Tuning a nanobody against a bacterial transporter

The target, a bacterial transporter or possibly one domain of it: MKKLSFIAAMVMLSVAPAFSAEYREIQDNSFLIEEAYNQEDGVIQHIFTYQHMKGDSSLFTFTQEWPVPKQDHQLSYTIPVERIRGGGQDDTGFGDVAINYRYQAVLKEGIAFAPRFSLILPTGDEKKGLGTGTVGYQVNFPLSVKLAERWVTHYNMGITFTPDSKDAAGAKADTVATNYGASAIFLASKNLNLMLEIVGGTEQAVQGNGVTVDEHSLLVSPGLRYAIDIGKLQIVPGIAFPIGFGPSKGEYGAFAYLSFEHSLF

The starting binder, a 119-residue nanobody: QVQLVESGGGLVQPGGSLRLSCAASGFDFDLYSMYWVRQAPGKGPEWLSHMSRDGDSIKYTDSVKGRFTISRDNAKNTLYLQMNSLKPDDTAVYYCVAGRTFVPTREYWGQGTQVTVSS

Predicted complex (target, then binder):
Amino acid sequence: MKKLSFIAAMVMLSVAPAFSAEYREIQDNSFLIEEAYNQEDGVIQHIFTYQHMKGDSSLFTFTQEWPVPKQDHQLSYTIPVERIRGGGQDDTGFGDVAINYRYQAVLKEGIAFAPRFSLILPTGDEKKGLGTGTVGYQVNFPLSVKLAERWVTHYNMGITFTPDSKDAAGAKADTVATNYGASAIFLASKNLNLMLEIVGGTEQAVQGNGVTVDEHSLLVSPGLRYAIDIGKLQIVPGIAFPIGFGPSKGEYGAFAYLSFEHSLF
Amino acid sequence: QVQLVESGGGLVQPGGSLRLSCAASGFDFDLYSMYWVRQAPGKGPEWLSHMSRDGDSIKYTDSVKGRFTISRDNAKNTLYLQMNSLKPDDTAVYYCVAGRTFVPTREYWGQGTQVTVSS
């Protein structure tokens, strides 16, 4: 375990007498793991994320989530802006926009399950490496389970299929990506959640017509989020520190999160 | 400045061996997956081999499997290709290529080194 992850765990243990008797789950998304909670009826959420990884690459996203028409069905879209810096390159632009639909298949006390389907639109410039140049199809299967009084866990497993994905030279191949992971959320007080996430996966890179190469990843990310309630508005800032392990050894970065949740009507 | 500089090419007889090197500078080499690609006259590029950033995952195309060995030395920022049992069909310009996962990346290409297999 990295020193930062160990320090975060020691801080949580060290402040246990200072924890409030009041606590809650801030039902939002985890930072790298999708939680299985659709927006409540009449509630819209705006989510901003920013991730900066070693080697000067940055990803900014904006997501807006809508119950359509009720909590059972959620429509959302995600707009990425990417900056690729490093090795003498500095390209910034929009990536592939996602249109997302999530179905609240299970929502019971202590357990939620909400499969998500997404269309990944070819809005990014593939010649700059900002997109695939074709439509992608993604599913994810978020499961959320309350394991104990102050502990909630979230689990993901997903796959992304991109037919005729293009490299910068125009060569194309079908690619498949997989993702899996979990988050553990400690309910420290009414407004504070402490978070630890583990995310892994496999991506395929196009290496010529009909040819792909698999790349693997594994990240562990300690973080926290804090809820600010102002009338009907909830604001949730958060921060995390993704750290690479195994195939991702040497990767690290910072992740910032900010969401606004309010009544639609 | 990003640079990938291949060396070690030349003229060799069939059945001979060559070792190619690719010296990298201007980026964090140990964050990049590395590739060898060749292009013979009048043909499209052929992706020969891939090596993960840590060297733990290695793949070869069928035409070179068992004859070529990819390796890297992250301390020296250098990629290698040991080519044994060379055939006239291996005649091409050989390029090293660097790529990275997690974030959108641009592949970096060297300028290439000529390998000629002929009696």
């Amino acid at each position: 375990m990295k020193k930062l992850s160990f320090i975060a765990a020691m801080v949580m243990l060290s402040v246990a007498p200072a924890f409030s008797a009041e606590y809650r789950e801030i039902q939002d998304n985890s930072f790298l793991i999708e939680e299985a909670y659709n927006q409540e009826d009449g509630v819209i959420q705006h989510i901003f994320t920013y991730q900066h990884m070693k080697g000067d690459s940055s990803l900014f996203t904006f997501t807006q989530e809508w119950p359509v028409p009720k909590q059972d069905h959620q429509l959302s879209y995600t707009i990425p802006v990417e900056r690729i810096r490093g090795g003498g390159q500095d390209d910034t632009g929009f990536g592939d926009v996602a249109i997302n639909y999530r179905y609240q298949a299970v929502l019971k006390e202590g357990i939620a399950f909400a499969p998500r389907f997404s269309l990944i639109l070819p809005t990014g410039d593939e010649k700059k490496g900002l997109g695939t140049g074709t439509v992608g199809y993604q599913v994810n299967f978020p499961l959320s389970v309350k394991l104990a009084e102050r502990w909630v866990t979230h689990y993901n497993m997903g796959i992304t299929f991109t037919p005729d994905s293009k490299d910068a030279a125009g060569a194309k191949a079908d690619t498949v990506a997989t993702n899996y992971g979990a988050s553990a959320i400690f309910l420290a007080s009414k407004n504070l959640n402490l978070m630890l996430e583990i995310v892994g996966g496999t991506e395929q890179a196009v290496q010529g017509n009909g040819v792909t190469v698999d790349e693997h990843s594994l990240l562990v990310s300690p973080g926290l989020r804090y809820a600010i309630d102002i009338g009907k508005l909830q604001i949730v800032p958060g921060i995390a520190f993704p750290i690479g392990f195994g195939p991702s050894k040497g990767e690290y970065g910072a992740f910032a999160y900010l969401s606004f949740e309010h009544s639609l009507f | 400045q990003v640079q990938l500089v291949e060396s070690g090419g030349g003229l060799v007889q069939p059945g001979g061996s060559l070792r190619l090197s690719c010296a990298a500078s201007g980026f964090d080499f140990d964050l990049y997956s590395m590739y060898w690609v060749r292009q013979a006259p009048g043909k499209g590029p052929e992706w020969l081999s891939h090596m993960s950033r840590d060297g733990d995952s290695i793949k070869y195309t069928d035409s070179v499997k068992g004859r070529f060995t990819i390796s890297r030395d992250n301390a020296k920022n250098t990629l290698y290709l040991q080519m044994n049992s060379l055939k006239p069909d291996d005649t091409a310009v050989y390029y090293c290529v660097a790529g990275r996962t997690f974030v959108p990346t641009r592949e970096y290409w060297g300028q290439g080194t000529q390998v000629t297999v002929s009696s």

The site lay mostly on the target's strands and loops, around residues 51–59, 82–89, 203–219 and 247–251, and mixed charged, polar and greasy side chains. Residues are numbered sequentially along each chain, not by an antibody scheme. All structures and outcomes here were computed, with each predicted complex judged at its interface, and none was measured. Each candidate was made from, and compared with, the best design so far, called the template. The first template was the starting nanobody, which the model could not place on the target with confidence.

1. With R106H, in the binder's CDR3, predicted affinity was lower. The mutation exchanged a long, positive side chain for a shorter, mostly neutral ring. Neither version had a reliable pose, so contacts could not explain the difference, and the template stayed as it was.

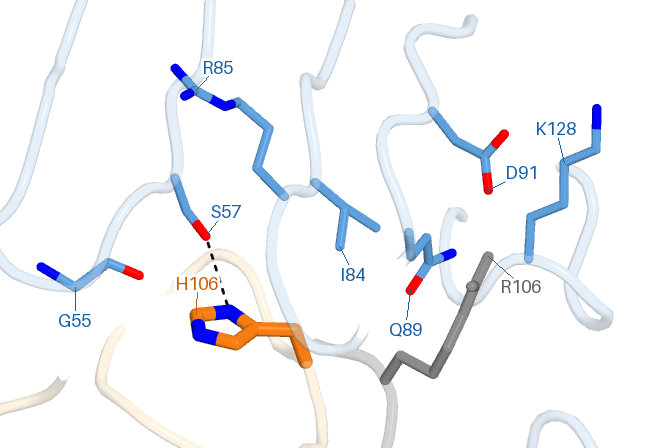
R106H near target Ile84, Arg85 and Lys128, with the old side chain gray, the new one orange and target residues blue. Dashes in these pictures mark polar contacts in a single prediction; the description keeps to bonds found in a majority of the models.

2. G99L, at the start of CDR3, was predicted to boost binding greatly. The nanobody now took up a definite pose, with Leu99 resting against target Ala205 and Glu215. Glycine has no side chain and leaves the backbone flexible, so leucine may have both filled a space and steadied the loop. This candidate became the template.

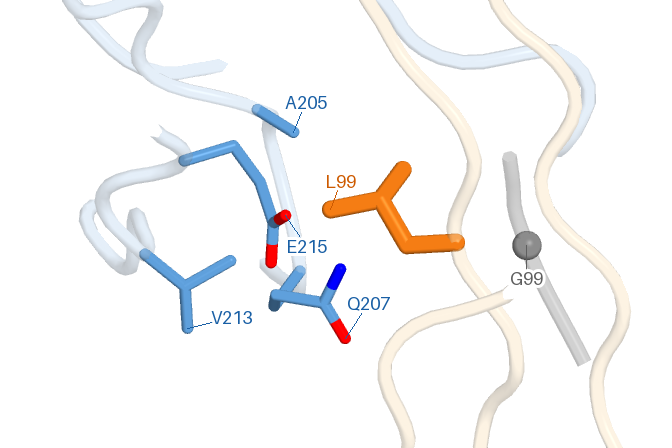
G99L with target Ala205, Gln207, Val213 and Glu215.

3. The predicted effect of S33F, R53D and R106S together was strongly negative, and no convincing pose remained. In the template, CDR1's Ser33 had hydrogen-bonded to target Glu215, and Arg106 had leaned on target Ile84. CDR2's Arg53 had formed a salt bridge with target Glu251 and a hydrogen bond to the backbone of Pro247. An aspartate there would be expected to repel Glu251, but the blame could not be divided among the mutations, and all were dropped.

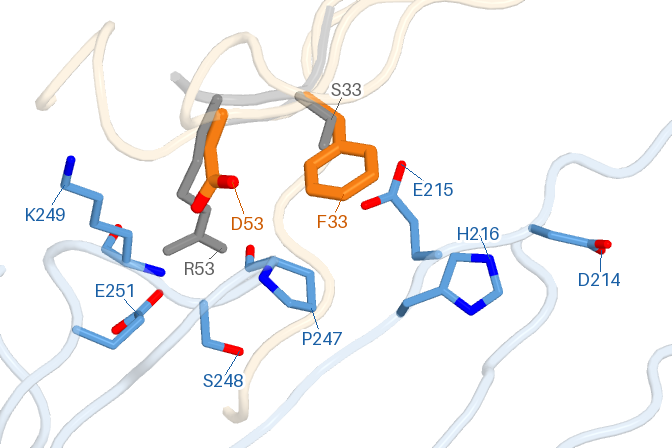
R53D and S33F, laid onto the template's pose, with target Glu215, Pro247 and Glu251.

4. Combining Y32N, R53V and V103L made the nanobody far less likely to bind, by the model. Its placement again became uncertain. Tyr32 in CDR1 had made no consistent contact, while Val103 in CDR3 had touched target Met53. Valine could not reproduce the charge or side-chain hydrogen bonding of Arg53, which made that mutation a plausible but unproven cause. The template was unchanged.

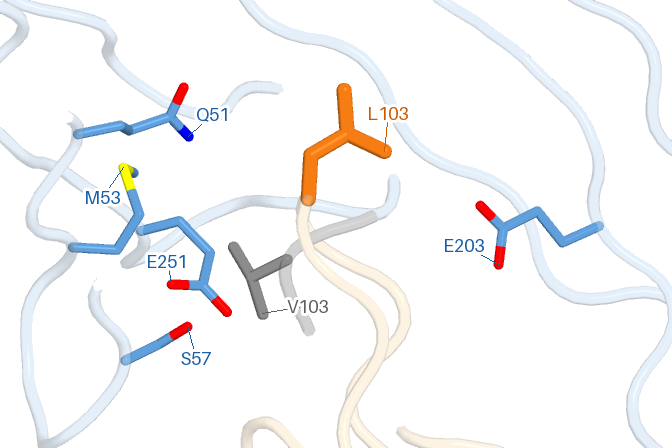
V103L with target Gln51, Met53 and Ser57.

5. Predicted affinity was higher with T105R in CDR3. Thr105 had only grazed target Gly129 and Glu203, and the longer arginine also brushed Ile84, Ala205 and Val206. A positive charge may have suited the neighbourhood of Glu203, though such faint contacts did not fully explain the gain. Arg105 joined Leu99 in the template.

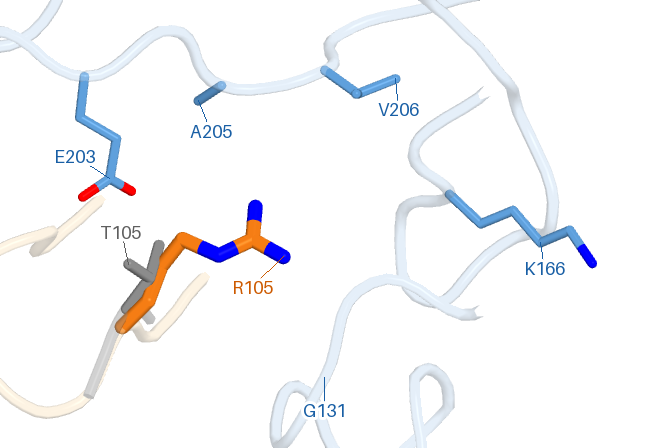
T105R with target Glu203, Ala205 and Val206.

6. G26H, H50R and F102W were together predicted to diminish binding. In CDR1, His26 lost the glycine's light touch on target Gly86 and Gly87. In CDR2, Arg50 replaced histidine's hydrogen bond to target Glu215 with a salt bridge. In CDR3, Trp102 kept phenylalanine's contacts with target Met53 and Leu219, and traded Glu251 for Val199 and Ser217.

Elsewhere, framework Trp47 gained a hydrogen bond to the backbone of target Gln207 but left Val213. Binder Tyr35 and Arg53 stopped packing against Gln207 and Glu251, respectively. The larger side chains may have disturbed the surrounding fit by more than the new salt bridge was worth. None was kept.

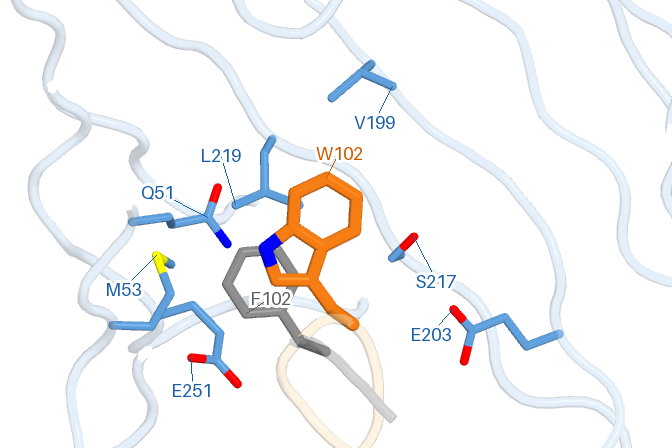
F102W with target Met53, Val199, Ser217, Leu219 and Glu251.

7. For D28L, H50F and L99D, the predicted effect was large and negative. The model no longer settled on a pose. Asp28 in CDR1 had only skimmed target Gly55, but His50 and Leu99 had both met target Glu215. Phenylalanine could not supply the histidine's hydrogen bond, and Asp99 would have put one acid beside another. Either could have contributed, and the template was retained.

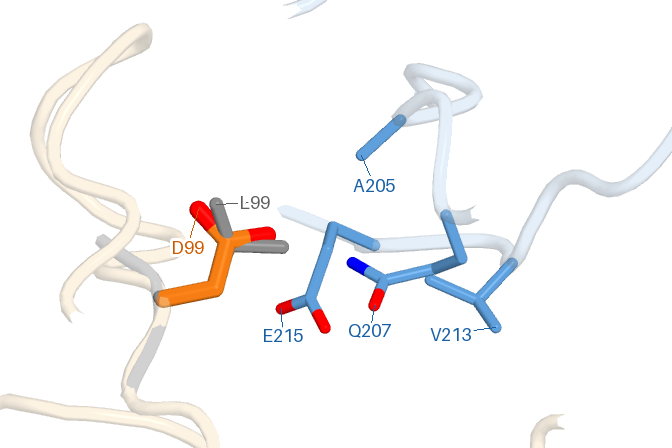
L99D, laid onto the template's pose, with target Ala205, Val213 and Glu215.

8. S33L alone left predicted affinity much lower. The hydrogen bond from Ser33 to target Glu215 was gone, along with any dependable pose. Leucine, like the phenylalanine tried earlier, is bulky and has no hydroxyl, so the position appeared to need a small polar side chain. Ser33 stayed.

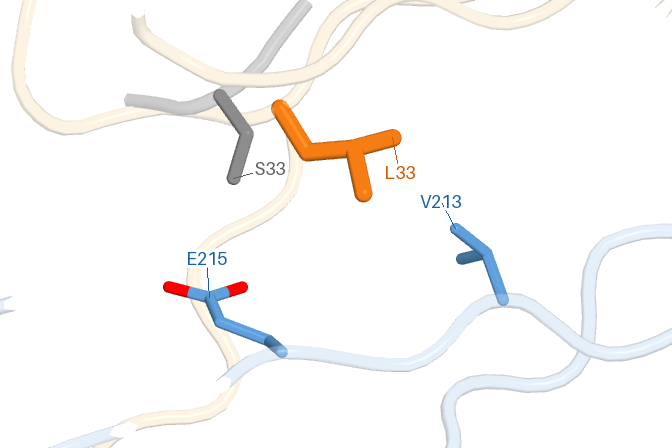
S33L with target Val213 and Glu215.

9. With Y35M, L99Y and F102L, the nanobody was more likely to bind, by the model. The flexible Met35 in CDR1 kept tyrosine's contact with target Gln207 and added Val213. Tyr99 preserved leucine's packing on target Ala205 and Glu215, while also lying against Glu203 and hydrogen-bonding to it. The smaller Leu102 held on to target Leu219, gave up Met53 and Glu251, and picked up Ser217.

Nearby, binder His50 gained packing on Glu215 and Pro104 left target Ser57. Arg106 moved its packing from target Ile84 to Glu203, and Arg105 settled against Ile84. Tyrosine's ring and hydroxyl seemed well matched to a partly greasy, partly acidic patch, but no mutation could be credited alone. All three entered the template.

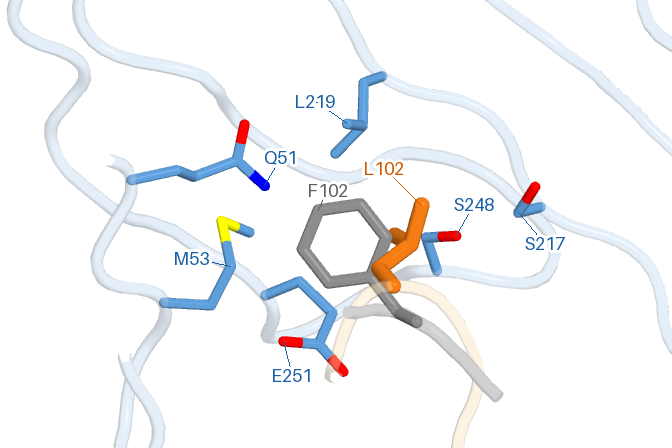
F102L with target Met53, Ser217, Leu219 and Glu251.

10. R106H, tried on this template, had a negative predicted effect. Arg106 had packed against target Glu203 and formed a salt bridge with it, whereas His106 lay against Ile84. Binder Tyr99, Val103 and Arg105 also lost packing on Glu203, Ser57 and Ile84, respectively. New contacts from framework Val2 to target Gly86 and Gly87, and from Trp47 to Val211, did not compensate. Arginine's reach and charge probably mattered here, and it was kept.

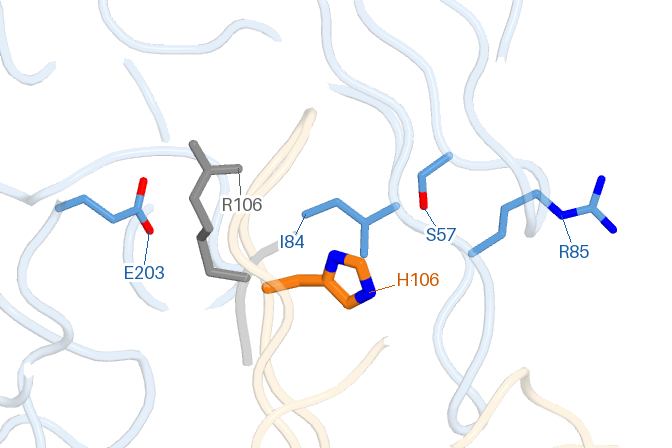
R106H with target Ser57, Ile84, Arg85 and Glu203.

11. R53H was predicted to diminish binding sharply. Arg53 had gripped one target loop, hydrogen-bonding to the backbone of Pro247 and Lys249, packing on Ser248 and Glu251, and pairing with the charge of Glu251. With histidine, the model found no trustworthy pose. Like aspartate and valine before it, histidine presumably lacked the length and steady positive charge for this job, so Arg53 remained.

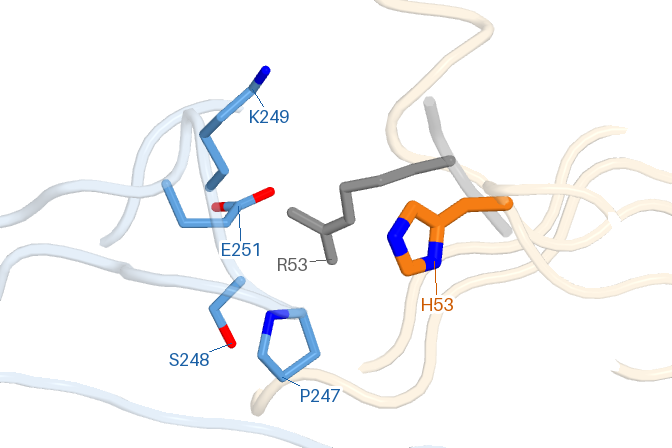
R53H with target Pro247, Ser248, Lys249 and Glu251.

12. Predicted affinity fell far below the template's with R100Y in CDR3. Arg100 had made a salt bridge with target Glu251 and a hydrogen bond to the backbone of Lys54. Tyr100 still hydrogen-bonded to Glu251 and packed on it, Gly55 and Ser57, but the pose shifted. Binder Tyr99 lost its hold on Glu203, and Arg53 its packing on Glu251. Framework Val2, Trp47 and Lys59 found new contacts with target Gly87, Val211 and the backbone of Thr212, respectively. A neutral hydrogen bond seemed a poor substitute for the charge pair, and the mutation was discarded.

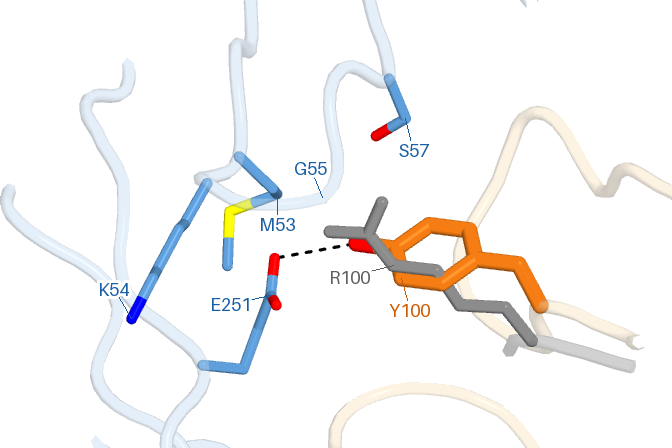
R100Y with target Lys54, Gly55, Ser57 and Glu251.

13. On its own, H50F made binding much less likely, by the model. Phe50 kept histidine's packing on target Val213 but lost both the packing and the hydrogen bond with Glu215. Binder Tyr99 and Arg106 also stopped packing on Glu203, although Trp47 gained Val211. The two rings are of broadly similar size, so the missing polar nitrogen was the likely problem. The template kept His50.

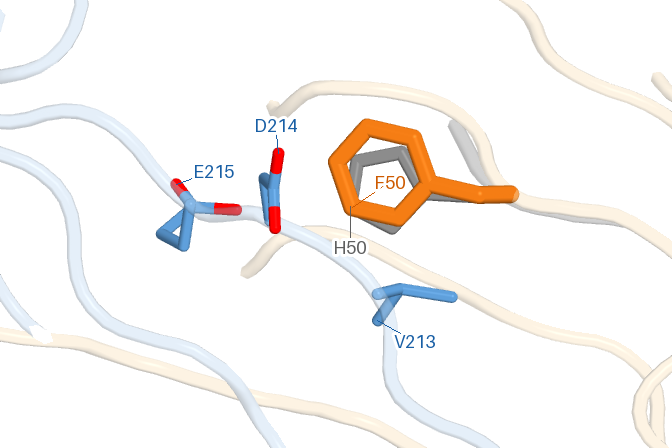
H50F with target Val213, Asp214 and Glu215.

14. The predicted effect of R100I was strongly negative. Isoleucine could form neither arginine's salt bridge to target Glu251 nor its hydrogen bond to the Lys54 backbone, and no clear pose emerged. Together with the tyrosine result, this suggested a need for a long, positive side chain. Arg100 was retained.

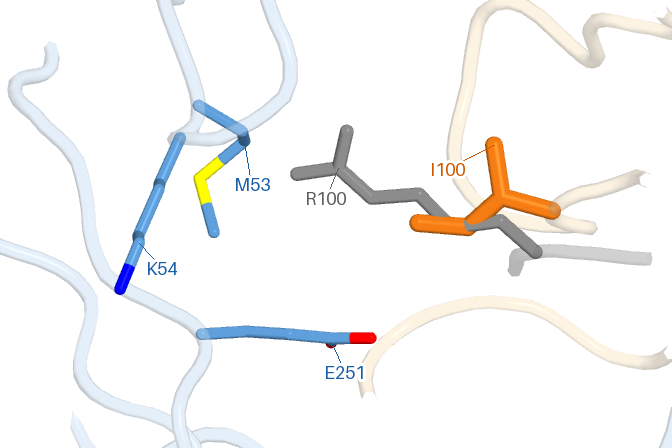
R100I with target Met53, Lys54 and Glu251.

The best design overall was candidate 9: QVQLVESGGGLVQPGGSLRLSCAASGFDFDLYSMMWVRQAPGKGPEWLSHMSRDGDSIKYTDSVKGRFTISRDNAKNTLYLQMNSLKPDDTAVYYCVAYRTLVPRREYWGQGTQVTVSS

It differed from the start by Y35M, G99Y, F102L and T105R. Its predicted affinity was far higher, although the modelled interface was only moderately certain.

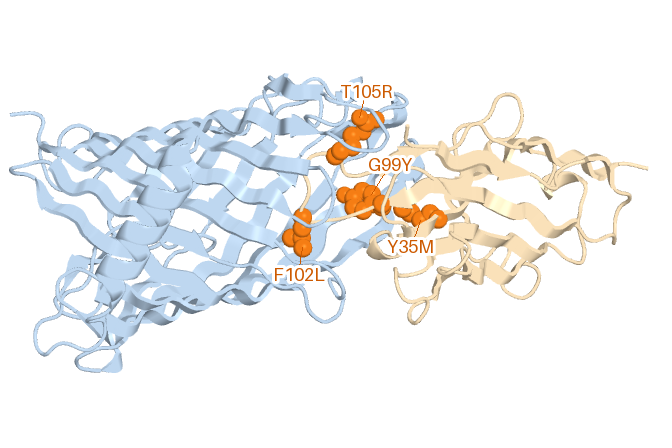
The final complex, with the target pale blue, the binder pale orange and the side chains that differ from the start as orange spheres.

Above all, the predictions favored a binder that satisfied three target glutamates. Glu251 and the nearby backbone were best served by arginines at binder positions 53 and 100. Glu215 called for hydrogen bonds from a small Ser33 and a polar His50. Glu203 was met by the charge of Arg106 and the hydroxyl of Tyr99.

Around these, the model favored a substantial uncharged side chain at binder position 99, covering target Ala205, and a long arginine at 105, beside Ile84. Met35 against target Val213 and Leu102 against Leu219 supplied greasy contacts, though they were tested only as part of a group. The predictions argued against shortening or neutralizing the arginines at 53, 100 and 106, and against purely greasy side chains at 33 or 50. Less directly, they discouraged placing acids at 53 or 99, next to the target's own.